The target is GRounDhog, a Hedgehog-like protein from Caenorhabditis: MSRFLLLTVLVASVLAAYDDLPKPADPYQPPGTEPKTESTCPDPYKKIITQLRAELGKDVSSIKFTNQLGSRVQKAFGSAHEITMGPSEATLKTNFNGTICRHASTDGFHYIVYPTPGQYNINNAAVEEYFEKFAEFAALGKSANIADLPKDPRNV

The starting nanobody, numbered sequentially like the target, is: QVQLQESGGGLVQPGGSLRLSCAASGRISSIGSGSWFRQAPGKEREFVATAFWADDNPFYADSVQGRFTVSRDNAKNTVYLQMNSLKPEDTAVYYCAILIITDGGRVYEYWGQGTQVTVSS

Predicted complex (target, then binder):
Amino acid sequence: MSRFLLLTVLVASVLAAYDDLPKPADPYQPPGTEPKTESTCPDPYKKIITQLRAELGKDVSSIKFTNQLGSRVQKAFGSAHEITMGPSEATLKTNFNGTICRHASTDGFHYIVYPTPGQYNINNAAVEEYFEKFAEFAALGKSANIADLPKDPRNV
Amino acid sequence: QVQLQESGGGLVQPGGSLRLSCAASGRISSIGSGSWFRQAPGKEREFVATAFWADDNPFYADSVQGRFTVSRDNAKNTVYLQMNSLKPEDTAVYYCAILIITDGGRVYEYWGQGTQVTVSS
Repeated sequence: MSRFLLLTVLVASVLAAYDDLPKPADPYQPPGTEPKTESTCPDPYKKIITQLRAELGKDVSSIKFTNQLGSRVQKAFGSAHEITMGPSEATLKTNFNGTICRHASTDGFHYIVYPTPGQYNINNAAVEEYFEKFAEFAALGKSANIADLPKDPRNV
Repeated sequence: QVQLQESGGGLVQPGGSLRLSCAASGRISSIGSGSWFRQAPGKEREFVATAFWADDNPFYADSVQGRFTVSRDNAKNTVYLQMNSLKPEDTAVYYCAILIITDGGRVYEYWGQGTQVTVSS
């Protein structure tokens, strides 16, 4: 309770301070561009999250849901995205200098979604398989054979 | 500078059809999606449909599913809304919204001025 309250207060204070900072005047906002807003979470991202939850239900693992969400967002927008999903608001430290979607979904989870820099594609099915195999490996604990450590398909 | 030009609205009888267009012009980096919203007098703006530039699987509001078709032409930076079997409850100002994702990862929403659609006998 208090941990979440403190995190919520800190996030709100940071957002308020960001909103209070002198933003560069945008002398290049062109006449006739209507309306232009930098979105904190554009509606299409929210729609994709909601639709995927309706398709997969509430009993799907977080690993499977986030990998499927990654595939859907990548397909919709043509490039990979970074995704965080959790049961509550999270502290995010990233040096990403772009738009970060923060969304408290009606499915009870909090999402952070933003474009992966470089705008490339990922084989999310292979990454999902890796995470599942790694969870099985990790469940062996001290009995695990290091030679059986799953290889991350993103490492070449 | 990005400008949106909406067209295709008008007066139509119940059961009729209209095709809305929304052409984006100016300094267009990378369009992610094109969406249609509508607002009837005294009501909140509501979602109608979204087309994605990189995918052929659009989204629809339940109230228009099967009657409306959203599409896009990537070369013309244009999103369309084909409205068939129009009903009086479809009467609204229709707004186009274009989502642009820049190389730096910023996401901008641009909105059109709206075009009136009136379905009346």

Every structure and every effect on binding described here is a computed prediction, not a measurement.

## Step 1: positions 59 and 108

Would F59H + Y108L set this binder back? Yes, predicted binding worsens. The binder's F59, in CDR2, lies against K47, I48 and Q51 on a target helix, while Y108, in CDR3, rests on the target's E38. The variant has no reliable pose, and either the more polar histidine or the smaller leucine could be responsible.

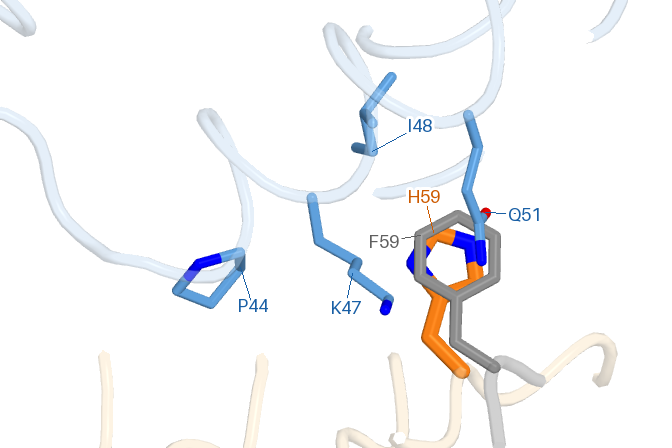
F59H near target K47, I48 and Q51, with the old side chain gray, the new one orange and target residues blue. Throughout, dashed lines are the polar contacts of just the one model drawn; some don't hold up in repeat predictions, and the text doesn't count them.

## Step 2: position 105

Does G105D improve binding? No, the prediction is weaker binding. This CDR3 glycine only brushes the target's F96, G98, T99 and P115, yet with aspartate the complex becomes uncertain. A charged side chain may sit poorly among these uncharged neighbours.

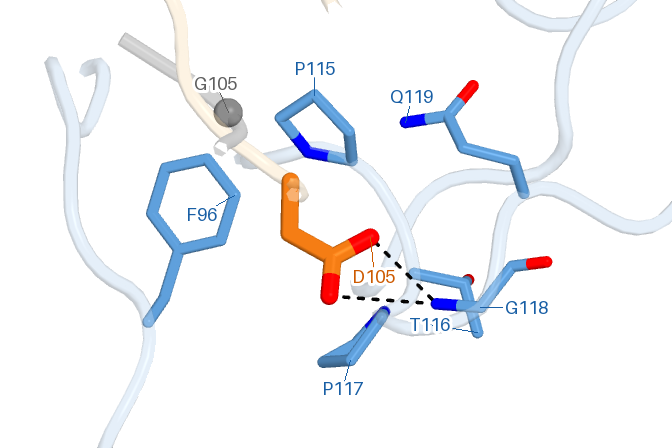
G105D near target F96, P115 and Q119.

## Step 3: positions 52 and 108

What does F52P + Y108D do to complex formation? It is predicted to disfavour it. The CDR2 residue F52 covers a hydrophobic patch formed by the target's P44, I48, A76 and F77. Proline removes that aromatic ring and constrains the backbone, while aspartate at 108 would put an acid near the target's E38. With no dependable pose, both remain plausible causes.

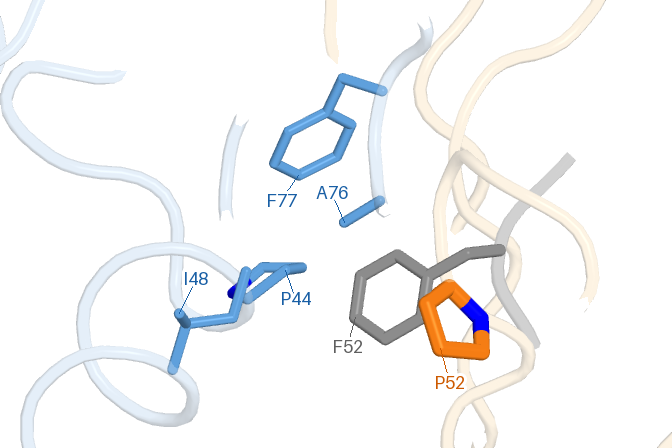
F52P laid onto the earlier pose, with target P44, I48, A76 and F77.

## Step 4: position 52

Would F52L alone be a step backward? Yes, modelled binding worsens. Leucine is still hydrophobic, but the binder no longer docks convincingly. The target's patch seems to need more than greasiness, perhaps the broad, flat face of a ring.

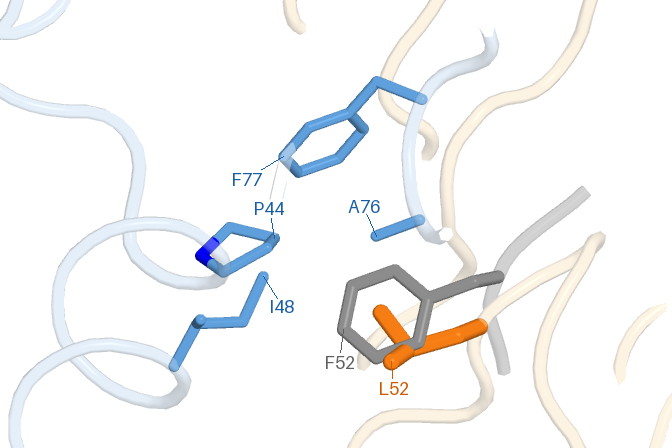
F52L with target P44, I48, A76 and F77.

## Step 5: positions 33 and 52

Does S33Y + F52I strengthen binding? No, it is expected to weaken it. S33, in CDR1, grazes the target's P44 and F77, so this pair adds a ring at the edge of the patch while removing the one over it. The pose is left in doubt, and tyrosine apparently cannot make up for losing F52.

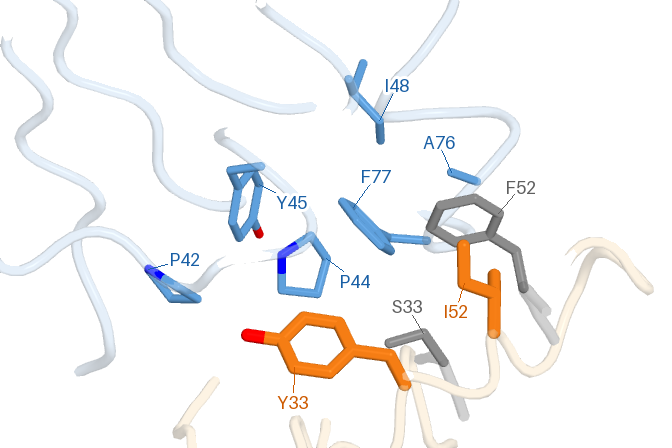
S33Y + F52I with target P44, I48 and F77.

## Step 6: positions 55 and 57

How does D55Y + N57Q affect complex formation? The prediction goes against it. In CDR2, D55 forms a salt bridge with the target's K75, which N57 only skims. Tyrosine cannot supply that charge pairing, a possible reason that no clear pose emerges, though N57Q may contribute.

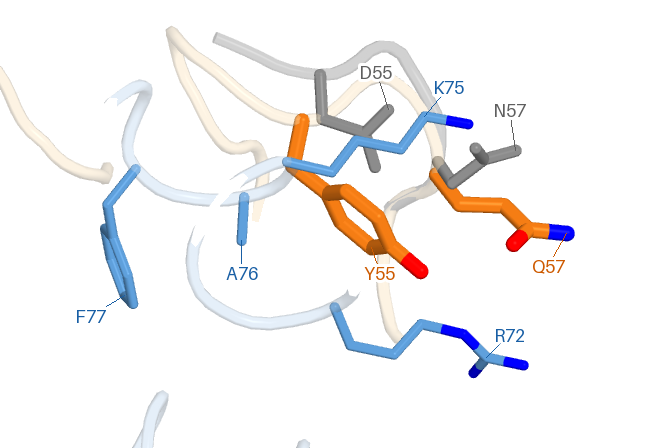
D55Y + N57Q laid onto the earlier pose, with target R72, K75 and A76.

## Step 7: positions 105 and 110

Would G105S + Y110M lose ground? No, the prediction is more like standing still. Serine lightly touches the target's N97 and G98, and methionine gives up the faint contact that Y110, in CDR3, had with target P35 and K36. The binder's V107 gains a backbone-to-backbone hydrogen bond with target T99. A small, neutral side chain seems tolerable at 105, but neither edit is kept.

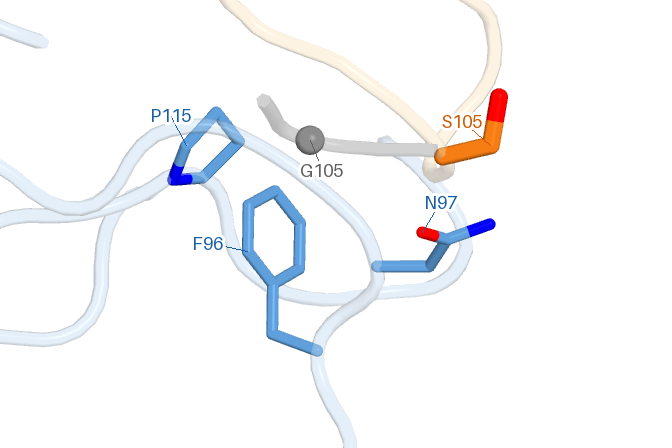
G105S with target F96, N97 and P115.

## Step 8: positions 33 and 108

Does S33I + Y108N help binding? No, predicted binding declines. Isoleucine adds branched bulk near the target's P44 and F77, and asparagine removes the ring that lay on its E38. Without a trustworthy pose, we cannot tell which matters.

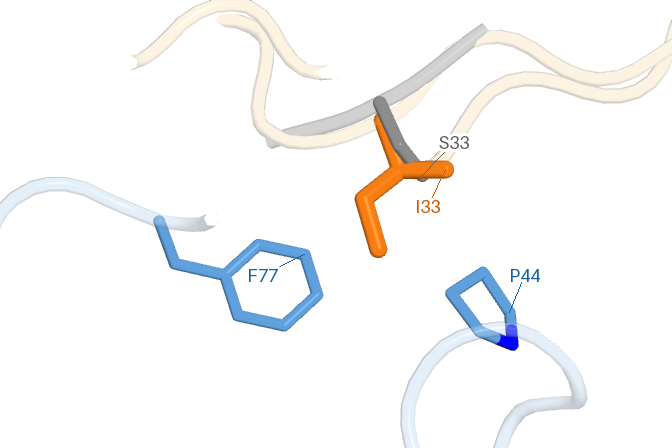
S33I laid onto the earlier pose, with target P44 and F77.

## Step 9: position 102

What should we expect of T102D? Complex formation is predicted to be about unaffected. This CDR3 residue hydrogen-bonds to the target's Q119 through its backbone, which aspartate does just as threonine did, although the pose shifts. The starting design remains the current lead.

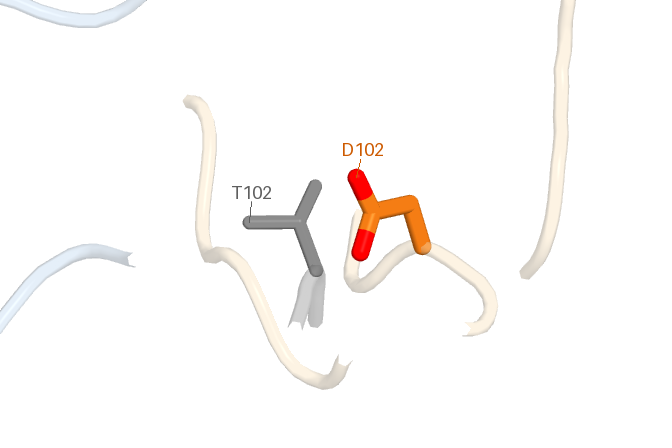
T102D, with no target residue close enough to be drawn.

## Step 10: position 103

Would D103G be a step backward? No, computed binding stays about level. Aspartate and glycine at this CDR3 position both make only glancing contact with the target's Q119, so the side chain appears to contribute little. The pose moves, and the edit is not kept.

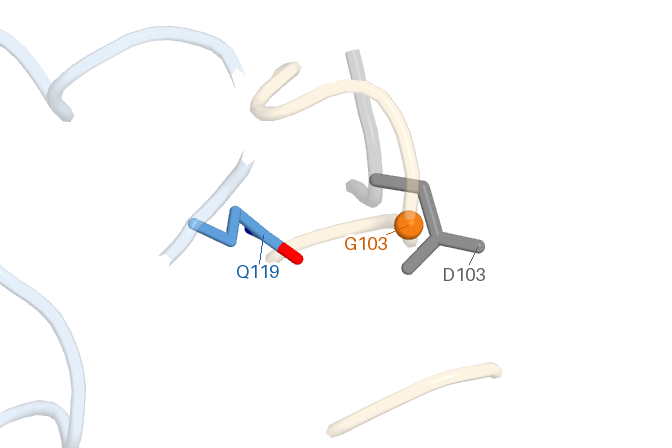
D103G near target Q119, with the old binder laid onto the new pose.

## Step 11: positions 59 and 105

Does F59Y + G105E improve binding? No, the model makes it worse and finds no settled pose. Tyrosine adds a hydroxyl to the ring lying on the target's K47, I48 and Q51, and glutamate again puts an acid at 105. The latter echoes G105D, but F59Y cannot be cleared.

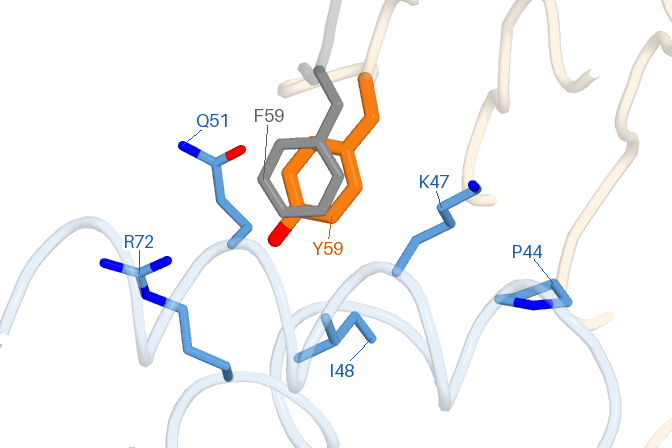
F59Y with target K47, I48 and Q51.

## Step 12: positions 102 and 110

How does complex formation fare with T102Q + Y110P? It is predicted to suffer, and the binder's placement becomes unreliable. Glutamine could in principle keep the backbone bond to the target's Q119. Proline might distort the end of CDR3 near target P35 and K36, but the old contacts do not settle the cause.

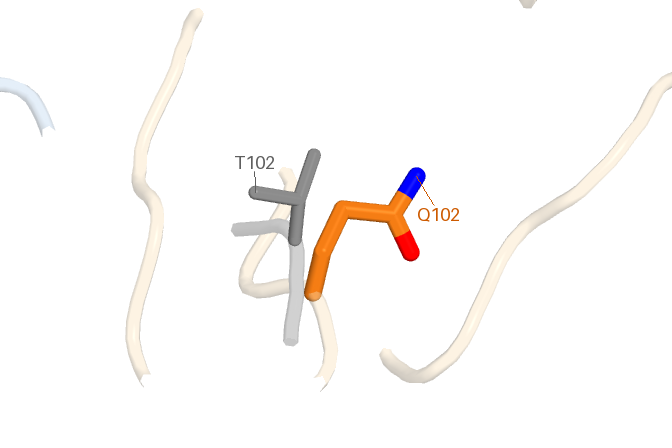
T102Q, with no target residue near enough to be drawn.

## Step 13: positions 30 and 102

Would S30R + T102D set the binder back? No, it is a predicted step forward. S30, in CDR1, had no lasting contact, whereas the long arginine hydrogen-bonds to the target's Q119 and to the backbone of its F77. D102 keeps the backbone bond to Q119, binder D103 adds another, and binder T50 now meets target P44. Since T102D alone was neutral, the gain probably depends on arginine, with or without help from aspartate. Both edits enter the current lead.

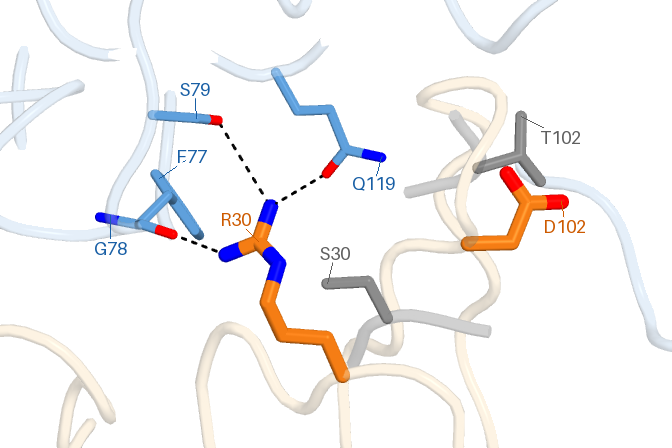
S30R + T102D with target F77, G78, S79 and Q119.

## Step 14: positions 55 and 102

Does D55Y + D102L improve on the current lead? No, predicted binding is far worse, with no credible pose. D55Y again removes the charge that paired with the target's K75, and leucine puts a hydrophobic side chain on the residue bonded to its Q119. Both D55Y variants lose, suggesting that the salt bridge matters, though neither isolates it.

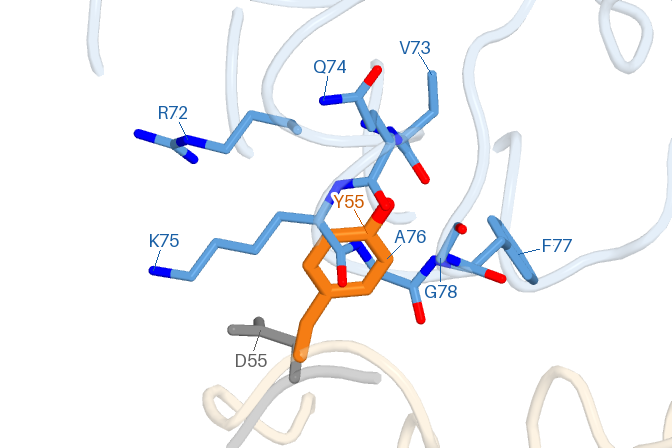
D55Y laid onto the earlier pose, with target R72, K75 and F77.

## Step 15: position 32

What does G32L do to complex formation? It is predicted to favour it strongly. This CDR1 glycine hardly reached the target's A76 and F77, while leucine packs against the F77 ring. The pose shifts: the binder's I101 leaves F77 for target P115 and Q119, binder G105 gains a backbone-to-backbone hydrogen bond with target T99, and binder T50 and F52 lose contact with target P44. Leucine plausibly takes over the covering of F77, freeing CDR3 to settle elsewhere. G32L joins the current lead.

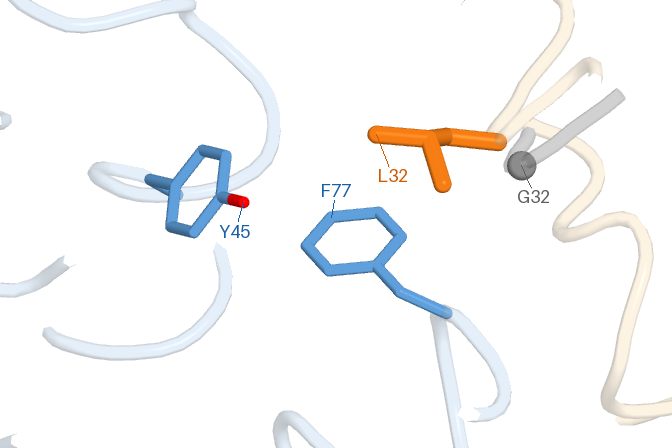
G32L with target Y45 and F77.

## Step 16: positions 57 and 107

Would N57D + V107I be a step backward? No, modelled binding improves. In CDR3, isoleucine keeps valine's packing and backbone hydrogen bond with the target's T99, and with its extra carbon also reaches target Y45. D57 touches the target's K75 as lightly as asparagine did, though its negative charge may suit that lysine. The credit cannot be divided, and both edits are carried forward.

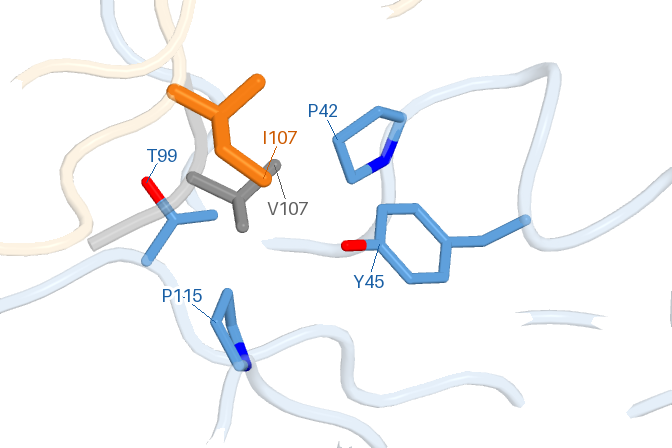
V107I with target P42, Y45, T99 and P115.

## Step 17: positions 52 and 110

Does F52Y + Y110L improve binding? No, it is predicted to weaken it. Y52 keeps the contacts with target I48, A76 and F77, and adds packing on P44 and a hydrogen bond to its backbone. The binder's S33 also meets P44. However, binder F59 loses target I48, and L110 abandons target T33 and P35, on which Y110 rests in the current lead. These losses may outweigh the new bond, so neither edit is kept.

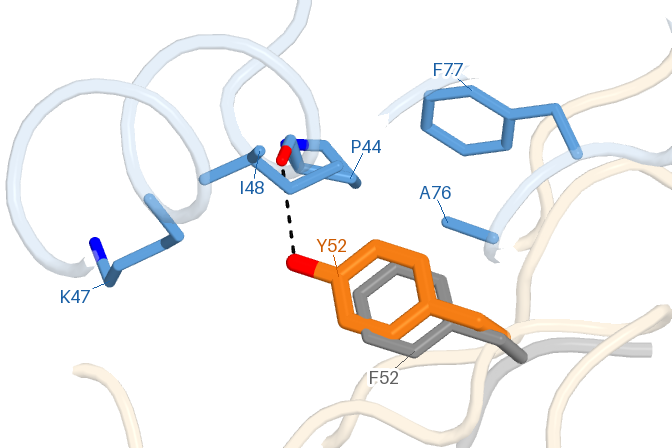
F52Y with target P44, I48, A76 and F77.

## What the target wants

The best design combines S30R + G32L + N57D + T102D + V107I. It has a confident modelled interface and is predicted to bind far better than the start.

Its sequence is: QVQLQESGGGLVQPGGSLRLSCAASGRISRILSGSWFRQAPGKEREFVATAFWADDDPFYADSVQGRFTVSRDNAKNTVYLQMNSLKPEDTAVYYCAILIIDDGGRIYEYWGQGTQVTVSS

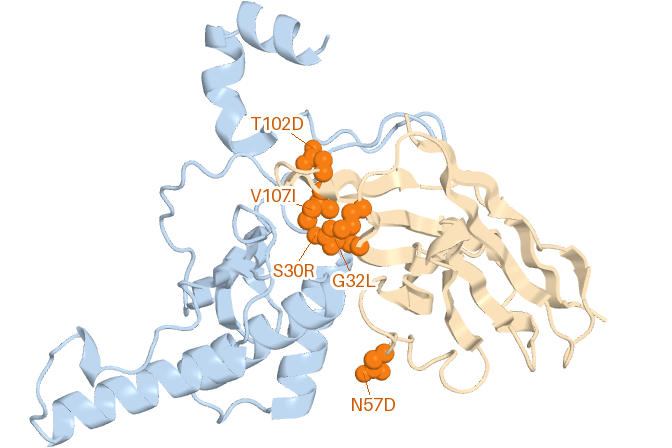
The final complex, with the target pale blue, the binder pale orange and the changed side chains as orange spheres.

The predictions favour hydrophobic cover for the target's helices: the binder's F52 over I48, A76 and F77, its L32 against F77, and its F59 along K47, I48 and Q51. Around that core, they favour a long hydrogen-bond donor at binder position 30, reaching target F77 and Q119, and an acid at 55 facing target K75.

In CDR3, the favoured design uses nonpolar L99, I101 and I107 to meet the target's P42, P44, P115, Y45 and T99, and tyrosines at 108 and 110 to rest on its P35. Backbone hydrogen bonds run from binder positions 102 and 103 to target Q119, and from 105 and 107 to target T99, while the binder's R106 bonds to target N97.

The predictions argue most directly against leucine at 52 and aspartate at 105, where a small, uncharged residue looks safer. On the weaker evidence of paired edits, they also discourage other replacements of F52, bulk at 33, proline at 110, and giving up D55, F59 or Y108.